# Nanobody variants against a beta-hydroxyacyl-ACP dehydratase

Target, beta-hydroxyacyl-ACP dehydratase from Acidobacteriota: MRFVLIDRFLELEPGRRAVARKVFRPEEEVFLDHFPGLPVVPGVLLTEAMGQTAGWLLAAGYGFARWPLLVMVEKAKFRRLVRPGEELVLSATVTQRGQEDFEARTVAEAAGERVADARLLFHVFDLPGDARLRESLAEWGRQTFASLRPEGGV

Starting nanobody: QVQLAETGGGLVQPGGARTLSCAASESLSSLLTMGWYRQAPGKPRELVAEIYSLGYRRYGDSLKGRFTISRDNAANTVNLQMNNLAPEDTALYYCNAERFADMRFYHYWGQGTQVTVSS

The two are predicted to dock like this:
Amino acid sequence: MRFVLIDRFLELEPGRRAVARKVFRPEEEVFLDHFPGLPVVPGVLLTEAMGQTAGWLLAAGYGFARWPLLVMVEKAKFRRLVRPGEELVLSATVTQRGQEDFEARTVAEAAGERVADARLLFHVFDLPGDARLRESLAEWGRQTFASLRPEGGV
Amino acid sequence: QVQLAETGGGLVQPGGARTLSCAASESLSSLLTMGWYRQAPGKPRELVAEIYSLGYRRYGDSLKGRFTISRDNAANTVNLQMNNLAPEDTALYYCNAERFADMRFYHYWGQGTQVTVSS
Repeated sequence: MRFVLIDRFLELEPGRRAVARKVFRPEEEVFLDHFPGLPVVPGVLLTEAMGQTAGWLLAAGYGFARWPLLVMVEKAKFRRLVRPGEELVLSATVTQRGQEDFEARTVAEAAGERVADARLLFHVFDLPGDARLRESLAEWGRQTFASLRPEGGV
Repeated sequence: QVQLAETGGGLVQPGGARTLSCAASESLSSLLTMGWYRQAPGKPRELVAEIYSLGYRRYGDSLKGRFTISRDNAANTVNLQMNNLAPEDTALYYCNAERFADMRFYHYWGQGTQVTVSS
């Protein structure tokens, strides 16, 4: 399963704010069980998509040498059901709260209406492993970040 | 369109020091990365240094800590301090920047500034 939950960026203000687009496809395996005959995007996937909007922004700010990990979800609200096929606009504004800690205020909108929002806390650190593994992850991050387009654009 | 203008090149003696400066036509806060590359005659272009939007710095493998990249937001410049220069550092040094605008990633290059280490 591919776990990149944004399709492309619409805006990037380095180190401060990002806006991304996501459409969950009705063919995705999660909808077989959530729910049969009534596909609904799970709230946890909305939260992850909002979180990834902030996470890629932060990782890019560190050249993908350091990575944000989600450590707390606060005040997550799911204001209506979101169906596959709806075009989501995901926004994240980040504020540094410590040397390695960031708060992200995140919102998901569909058709101009707020459908979810949350306050997310990230801790940024070097992943464990040798230098070869860390450089491989940084290169993967740089390539993936540059390719965030619908259907894997170029 | 981001325009990049390098200054500070020239002739230097071995063991000497030099600071290159790159002025950007846009605010540095709008750039994802800025950095320096170099190309010696007959060699491929190689990374010298880059600085990311949250201040992380990456250097080319062969520089042995002799070079330092820094950002001056007030002057809207990115600077490369080069110390203990040797003939193998002779190259054309290019400023580079990356920006996201109009839903696309753009790369910009300066025209380059020549650094020549004599003898």

The binder's CDR3 initially lies against target strand residues Phe9 to Leu12 and helix residue Phe145. CDR2 covers the helix end and loop from target Gly61 to Ala65, and CDR1 meets target Pro14. Numbering is sequential along each chain, not an antibody scheme. All structures and binding outcomes here are computed, not measured.

## 1. Ser30Asn/Glu98Gln/Met103Phe

Binder Ser30 grazes target Pro14, Glu98 has no steady partner, and Met103 rests on target Leu10. The predicted verdict is strongly destabilizing for binding. No reliable pose emerges, so the cost cannot be assigned to any one change.

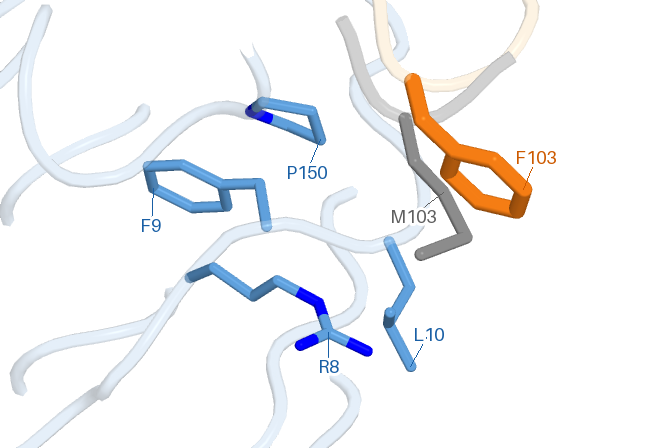
Met103Phe near target Phe9 and Leu10, with the old side chain gray, the new one orange and target residues blue. Here and below, any dashes link polar atoms that lie close in one sampled model; the text follows the consensus of the predictions, so the two can differ.

## 2. Ser29Asn/Ser53Thr/Arg104Thr

Binder Ser29 brushes target Pro14, Ser53 sits against it, and Arg104 makes no lasting contact. Following these changes, the binder is predicted to bind far more weakly. Its placement becomes uncertain; larger side chains may crowd the proline.

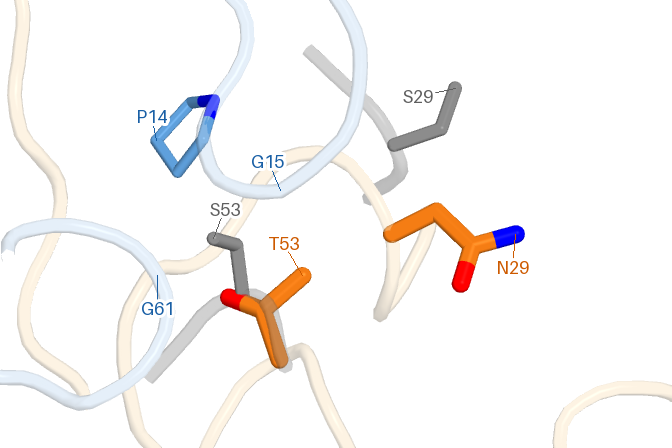
Ser53Thr and Ser29Asn with target Pro14, Gly15 and Gly61.

## 3. Ser29Leu/Ser30Leu/Ser53Thr

All three binder serines border target Pro14, with Ser53 in firmest contact. Compared with the working design, this variant gives much looser predicted binding and no dependable pose. Ser53Thr recurs from variant 2 but is never tested alone.

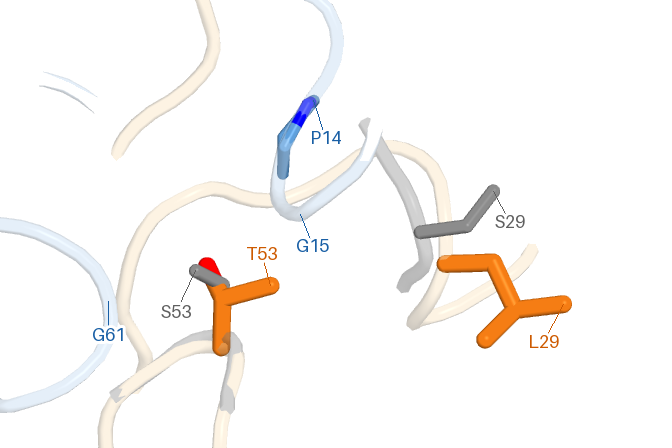
Ser53Thr and Ser29Leu with target Pro14, Gly15 and Gly61.

## 4. Tyr52Met/Ser53Asn/Leu54Tyr

Binder Tyr52 covers target Gly63, and Ser53 meets target Pro14. Leu54 nestles among target Gly15, Leu58, Gly61 and Tyr62, with a backbone hydrogen bond to Gly61. The modelled effect on binding is heavily destabilizing. The pose is unresolved, perhaps because tyrosine overfills the leucine's niche, though either neighboring change could contribute.

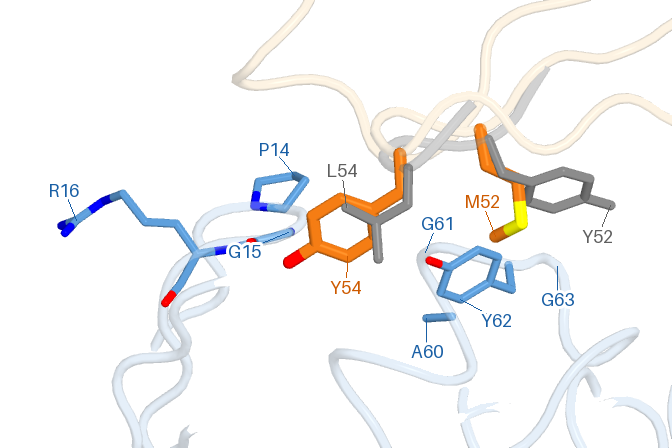
Leu54Tyr and Tyr52Met laid onto the earlier design's pose, near target Pro14 and Gly61 to Gly63.

## 5. Leu54Gln

Only binder Leu54, in its niche by target Leu58 and Tyr62, changes. Afterward the binder is expected to bind much more weakly. No convincing pose remains, suggesting that a polar amide is a poor substitute on this largely nonpolar surface.

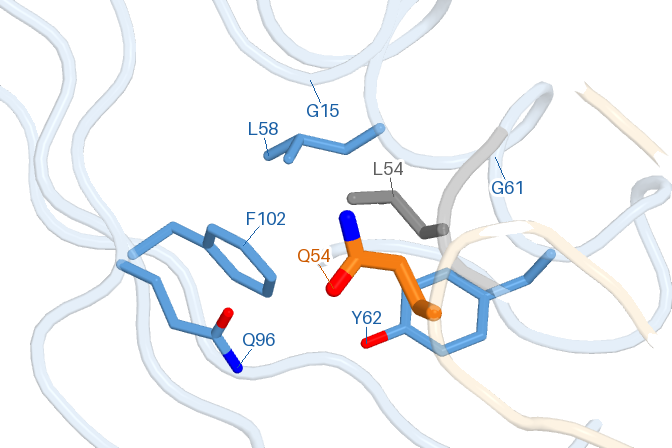
Leu54Gln with target Leu58, Gly61 and Tyr62.

## 6. Phe100Leu

Binder Phe100 lies along the target strand from Phe9 to Leu12. Relative to the working design, leucine produces far looser computed binding. The binder has no settled position, so hydrophobicity alone seems insufficient here.

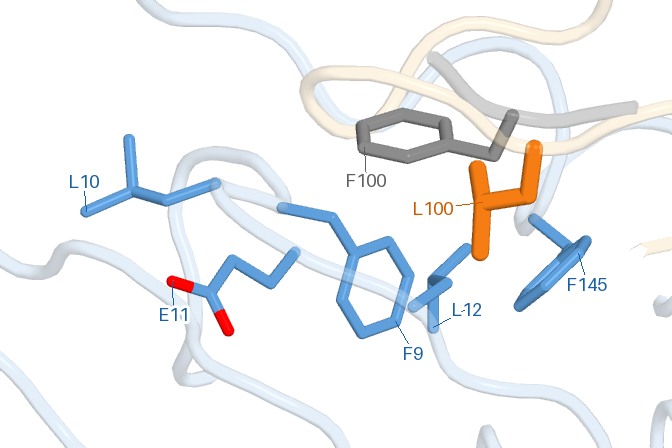
Phe100Leu laid onto the earlier design's pose, beside target Phe9 to Leu12.

## 7. Leu54Met/Tyr56Thr/Met103Arg

Binder Leu54 occupies its niche, Tyr56 leans on target Tyr62 and Ala65, and Met103 touches target Leu10. The predicted verdict is stabilizing for binding, and this becomes the working design.

Met54 keeps the backbone bond to target Gly61 and trades target Gly15 and Leu58 for Phe102. Thr56 hydrogen-bonds to the target Tyr62 backbone, while Arg103 still rests on target Leu10. Binder Ser53 leaves target Pro14, but Arg104 and Phe105 now engage the target's tail at Pro150 to Gly152. Methionine's reach and the added hydrogen bonds may both help; no change is isolated.

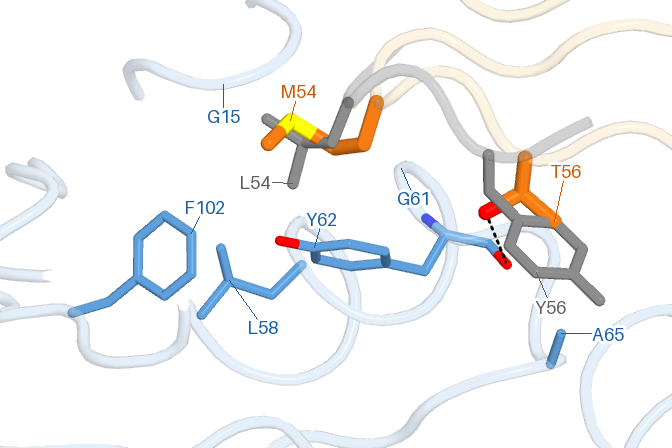
Leu54Met and Tyr56Thr with target Gly61, Tyr62 and Phe102.

## 8. Ser30Gly/Tyr52Gln/Arg58Tyr

Binder Ser30 skims target Pro14, Tyr52 covers target Gly63, and Arg58 lies against target Arg142 despite their like charges. With these changes, predicted binding is much weaker. No trustworthy pose results, so any benefit from removing the charge pair is hidden or absent.

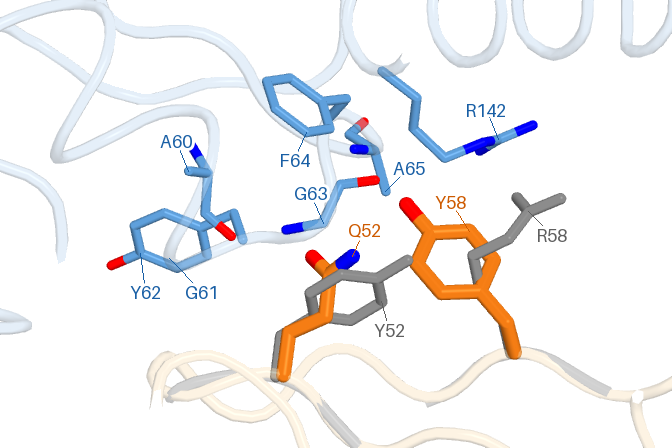
Tyr52Gln and Arg58Tyr laid onto the earlier design's pose, near target Gly63 and Arg142.

## 9. Met54Val/Arg104Lys/Tyr106Ile

Binder Met54 reaches target Phe102, Arg104 hydrogen-bonds to the target Glu151 backbone, and both Arg104 and Tyr106 touch target Gly152. Against the working design, the variant yields looser modelled binding.

Val54 retains target Gly61 and Tyr62 but falls short of Phe102. Lys104 and Ile106 find no steady partners, and binder Phe105 loses its backbone bonds to the tail. Both regions probably contribute to the decline.

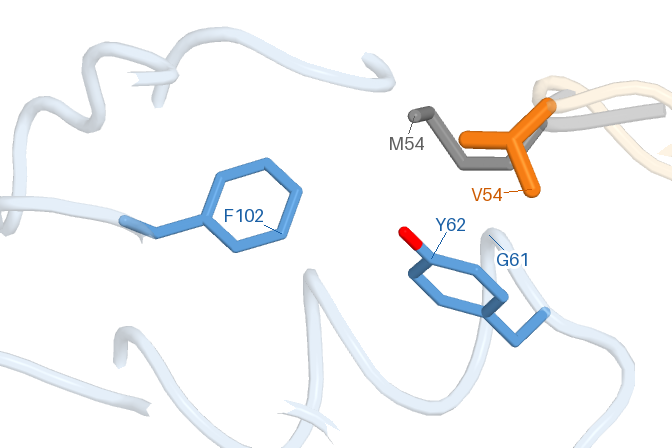
Met54Val with target Gly61, Tyr62 and Phe102.

## 10. Phe100Met/Phe105Glu/Tyr106His

Binder Phe100 lines the target strand. Phe105 rests on target Arg149 and pairs backbones with Pro150 and Gly152, while Tyr106 touches target Gly152. The combination is computed to destabilize binding.

The pose shifts. Met100 moves to target Leu12, Pro14 and Leu57, bonding through its backbone to Arg149. Glu105 only grazes that arginine, His106 meets target Val154, and binder Arg103 leaves target Leu10. The new contacts apparently cannot replace the hold on strand and tail.

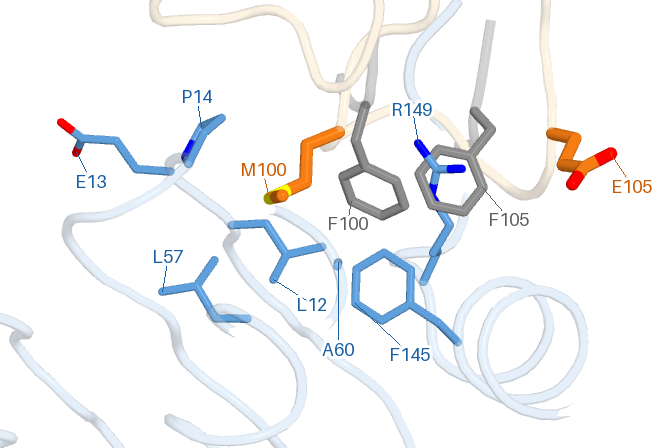
Phe100Met and Phe105Glu near target Leu12, Pro14 and Arg149, with the old binder laid onto the new pose.

## 11. Phe100Tyr

This change adds a hydroxyl to the binder ring lying on target Phe9 to Leu12. The resulting binder is predicted to bind far more weakly. Its pose is unreliable; the hydroxyl may lack room or a hydrogen-bonding partner.

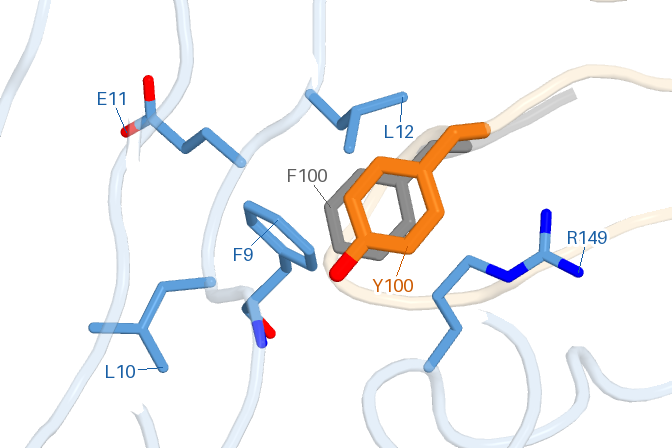
Phe100Tyr with target Phe9 to Leu12 and Arg149.

## 12. Arg58Tyr/Arg103Ser/Arg104Ile

These binder arginines contact target Arg142, Leu10, and Glu151 with Gly152, respectively. Compared with the working design, replacing them gives much looser expected binding. No clear pose survives, possibly because separate contact patches weaken together.

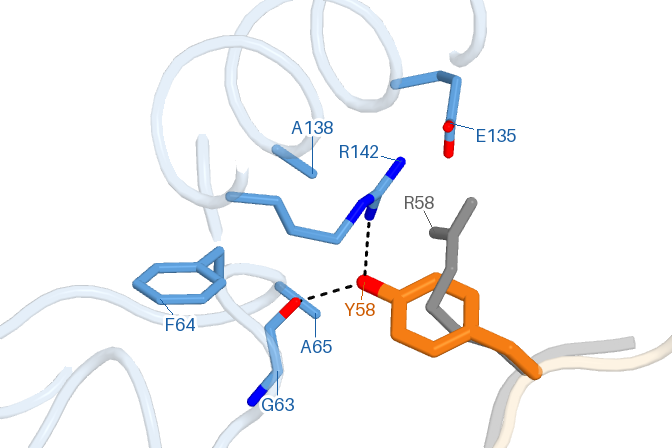
Arg58Tyr with target Ala138 and Arg142.

## 13. Arg58Gln

Binder Arg58, lying against target Arg142, becomes neutral. The predicted verdict is sharply destabilizing for binding, with no credible pose. Charge repulsion would suggest the opposite. Arginines can stack, which might matter here and would fit both Arg58Tyr variants.

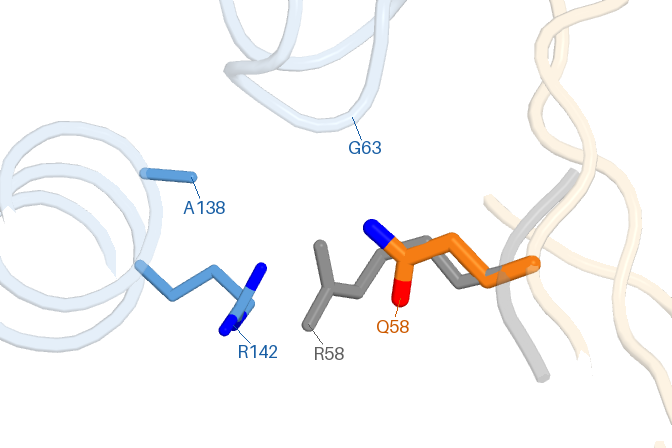
Arg58Gln with target Gly63, Ala138 and Arg142.

## 14. Leu28Ile/Leu31Phe/Phe105Asp

Binder Leu28 has no steady contact, Leu31 brushes target Pro14, and Phe105 lies on target Arg149 with its backbone bonded to the tail. Following these changes, modelled binding is stronger, and the variant becomes the working design.

Asp105 forms a salt bridge with target Arg149 and a backbone bond with Gly153, while binder Arg104 and Tyr106 give up some tail contact. Ile28 and Phe31 add no contacts, making the salt bridge the likeliest, though unisolated, cause. Glutamate made no such bridge in variant 10's shifted pose.

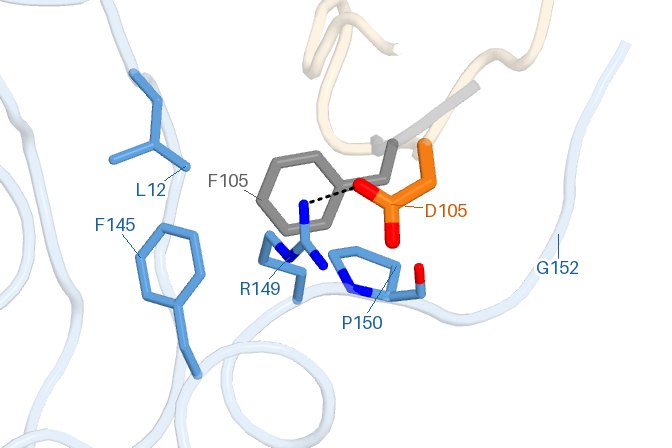
Phe105Asp with target Arg149, Pro150 and Gly152.

## 15. Ala101Arg

Binder Ala101, in CDR3, has no lasting target contact. Relative to the working design, arginine produces tighter predicted binding and is carried forward.

Arg101 has no steady partner either. Elsewhere, binder Leu32 gains target Arg149, Arg104 regains target Glu151, and Asp105 pairs backbones with target Pro150. The effect seems indirect, perhaps through loop shape.

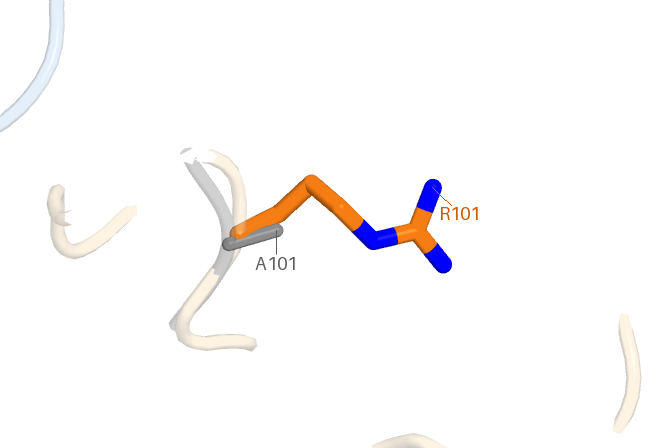
Ala101Arg, with no target residue close enough to be drawn.

## 16. Phe100Val

Binder Phe100 now touches target Arg149 as well as Phe9 to Leu12. The computed verdict is roughly neutral for binding, and the working design keeps phenylalanine.

Val100 loses target Phe9 but gains Pro150 and a backbone bond to Leu12. Binder Asp102 bonds through its backbone to target Glu11, bringing like charges close, and Arg104 leaves the tail. Valine's preference for extended backbones may offset the lost ring, although leucine was tested in a different background.

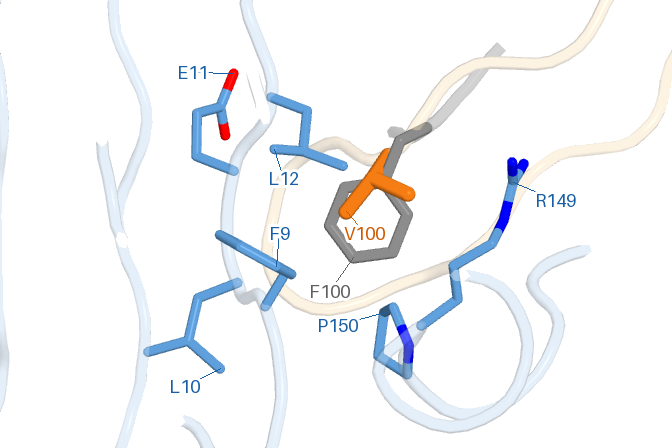
Phe100Val with target Phe9 to Leu12, Arg149 and Pro150.

## The final design and what the target wants

The best design is variant 15: QVQLAETGGGLVQPGGARTLSCAASESISSFLTMGWYRQAPGKPRELVAEIYSMGTRRYGDSLKGRFTISRDNAANTVNLQMNNLAPEDTALYYCNAERFRDRRDYHYWGQGTQVTVSS

It carries Leu28Ile/Leu31Phe/Leu54Met/Tyr56Thr/Ala101Arg/Met103Arg/Phe105Asp. Predicted binding is far better than at the start, and the modelled interface is confident.

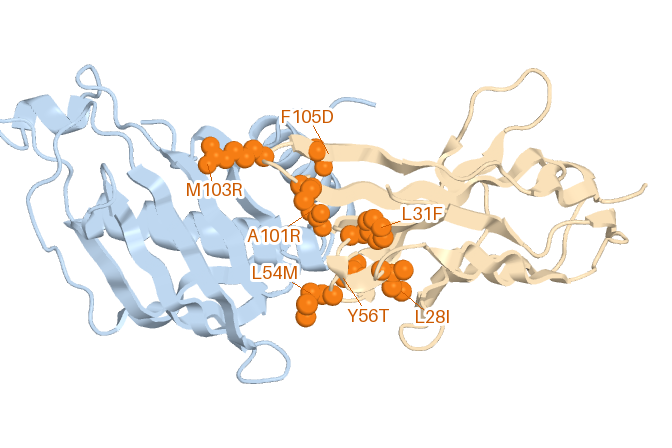
The final complex, with the target pale blue, the binder pale orange and side chains that differ from the start as orange spheres.

In CDR2, the predictions favor a long nonpolar residue at binder position 54, with methionine reaching target Phe102 and bonding through its backbone to Gly61. Alongside it, they favor Thr56 for a hydrogen bond to the target Tyr62 backbone, and Arg58 against target Arg142.

In CDR3, they favor Phe100 on the target strand, with valine comparable in the final background, and Arg103 over target Leu10. Target Arg149 suits acidic partners, here binder Asp105 and Glu98. Binder residues 104 to 106 hold the target's tail through packing and backbone bonds, apparently helped indirectly by Arg101.

The predictions argue against glutamine at binder positions 54 or 58, and against leucine or tyrosine at 100. Changes to binder Ser29, Ser30, Tyr52, Ser53 and Arg104 also fare poorly, but only ever appear in combinations, so those cautions are less certain.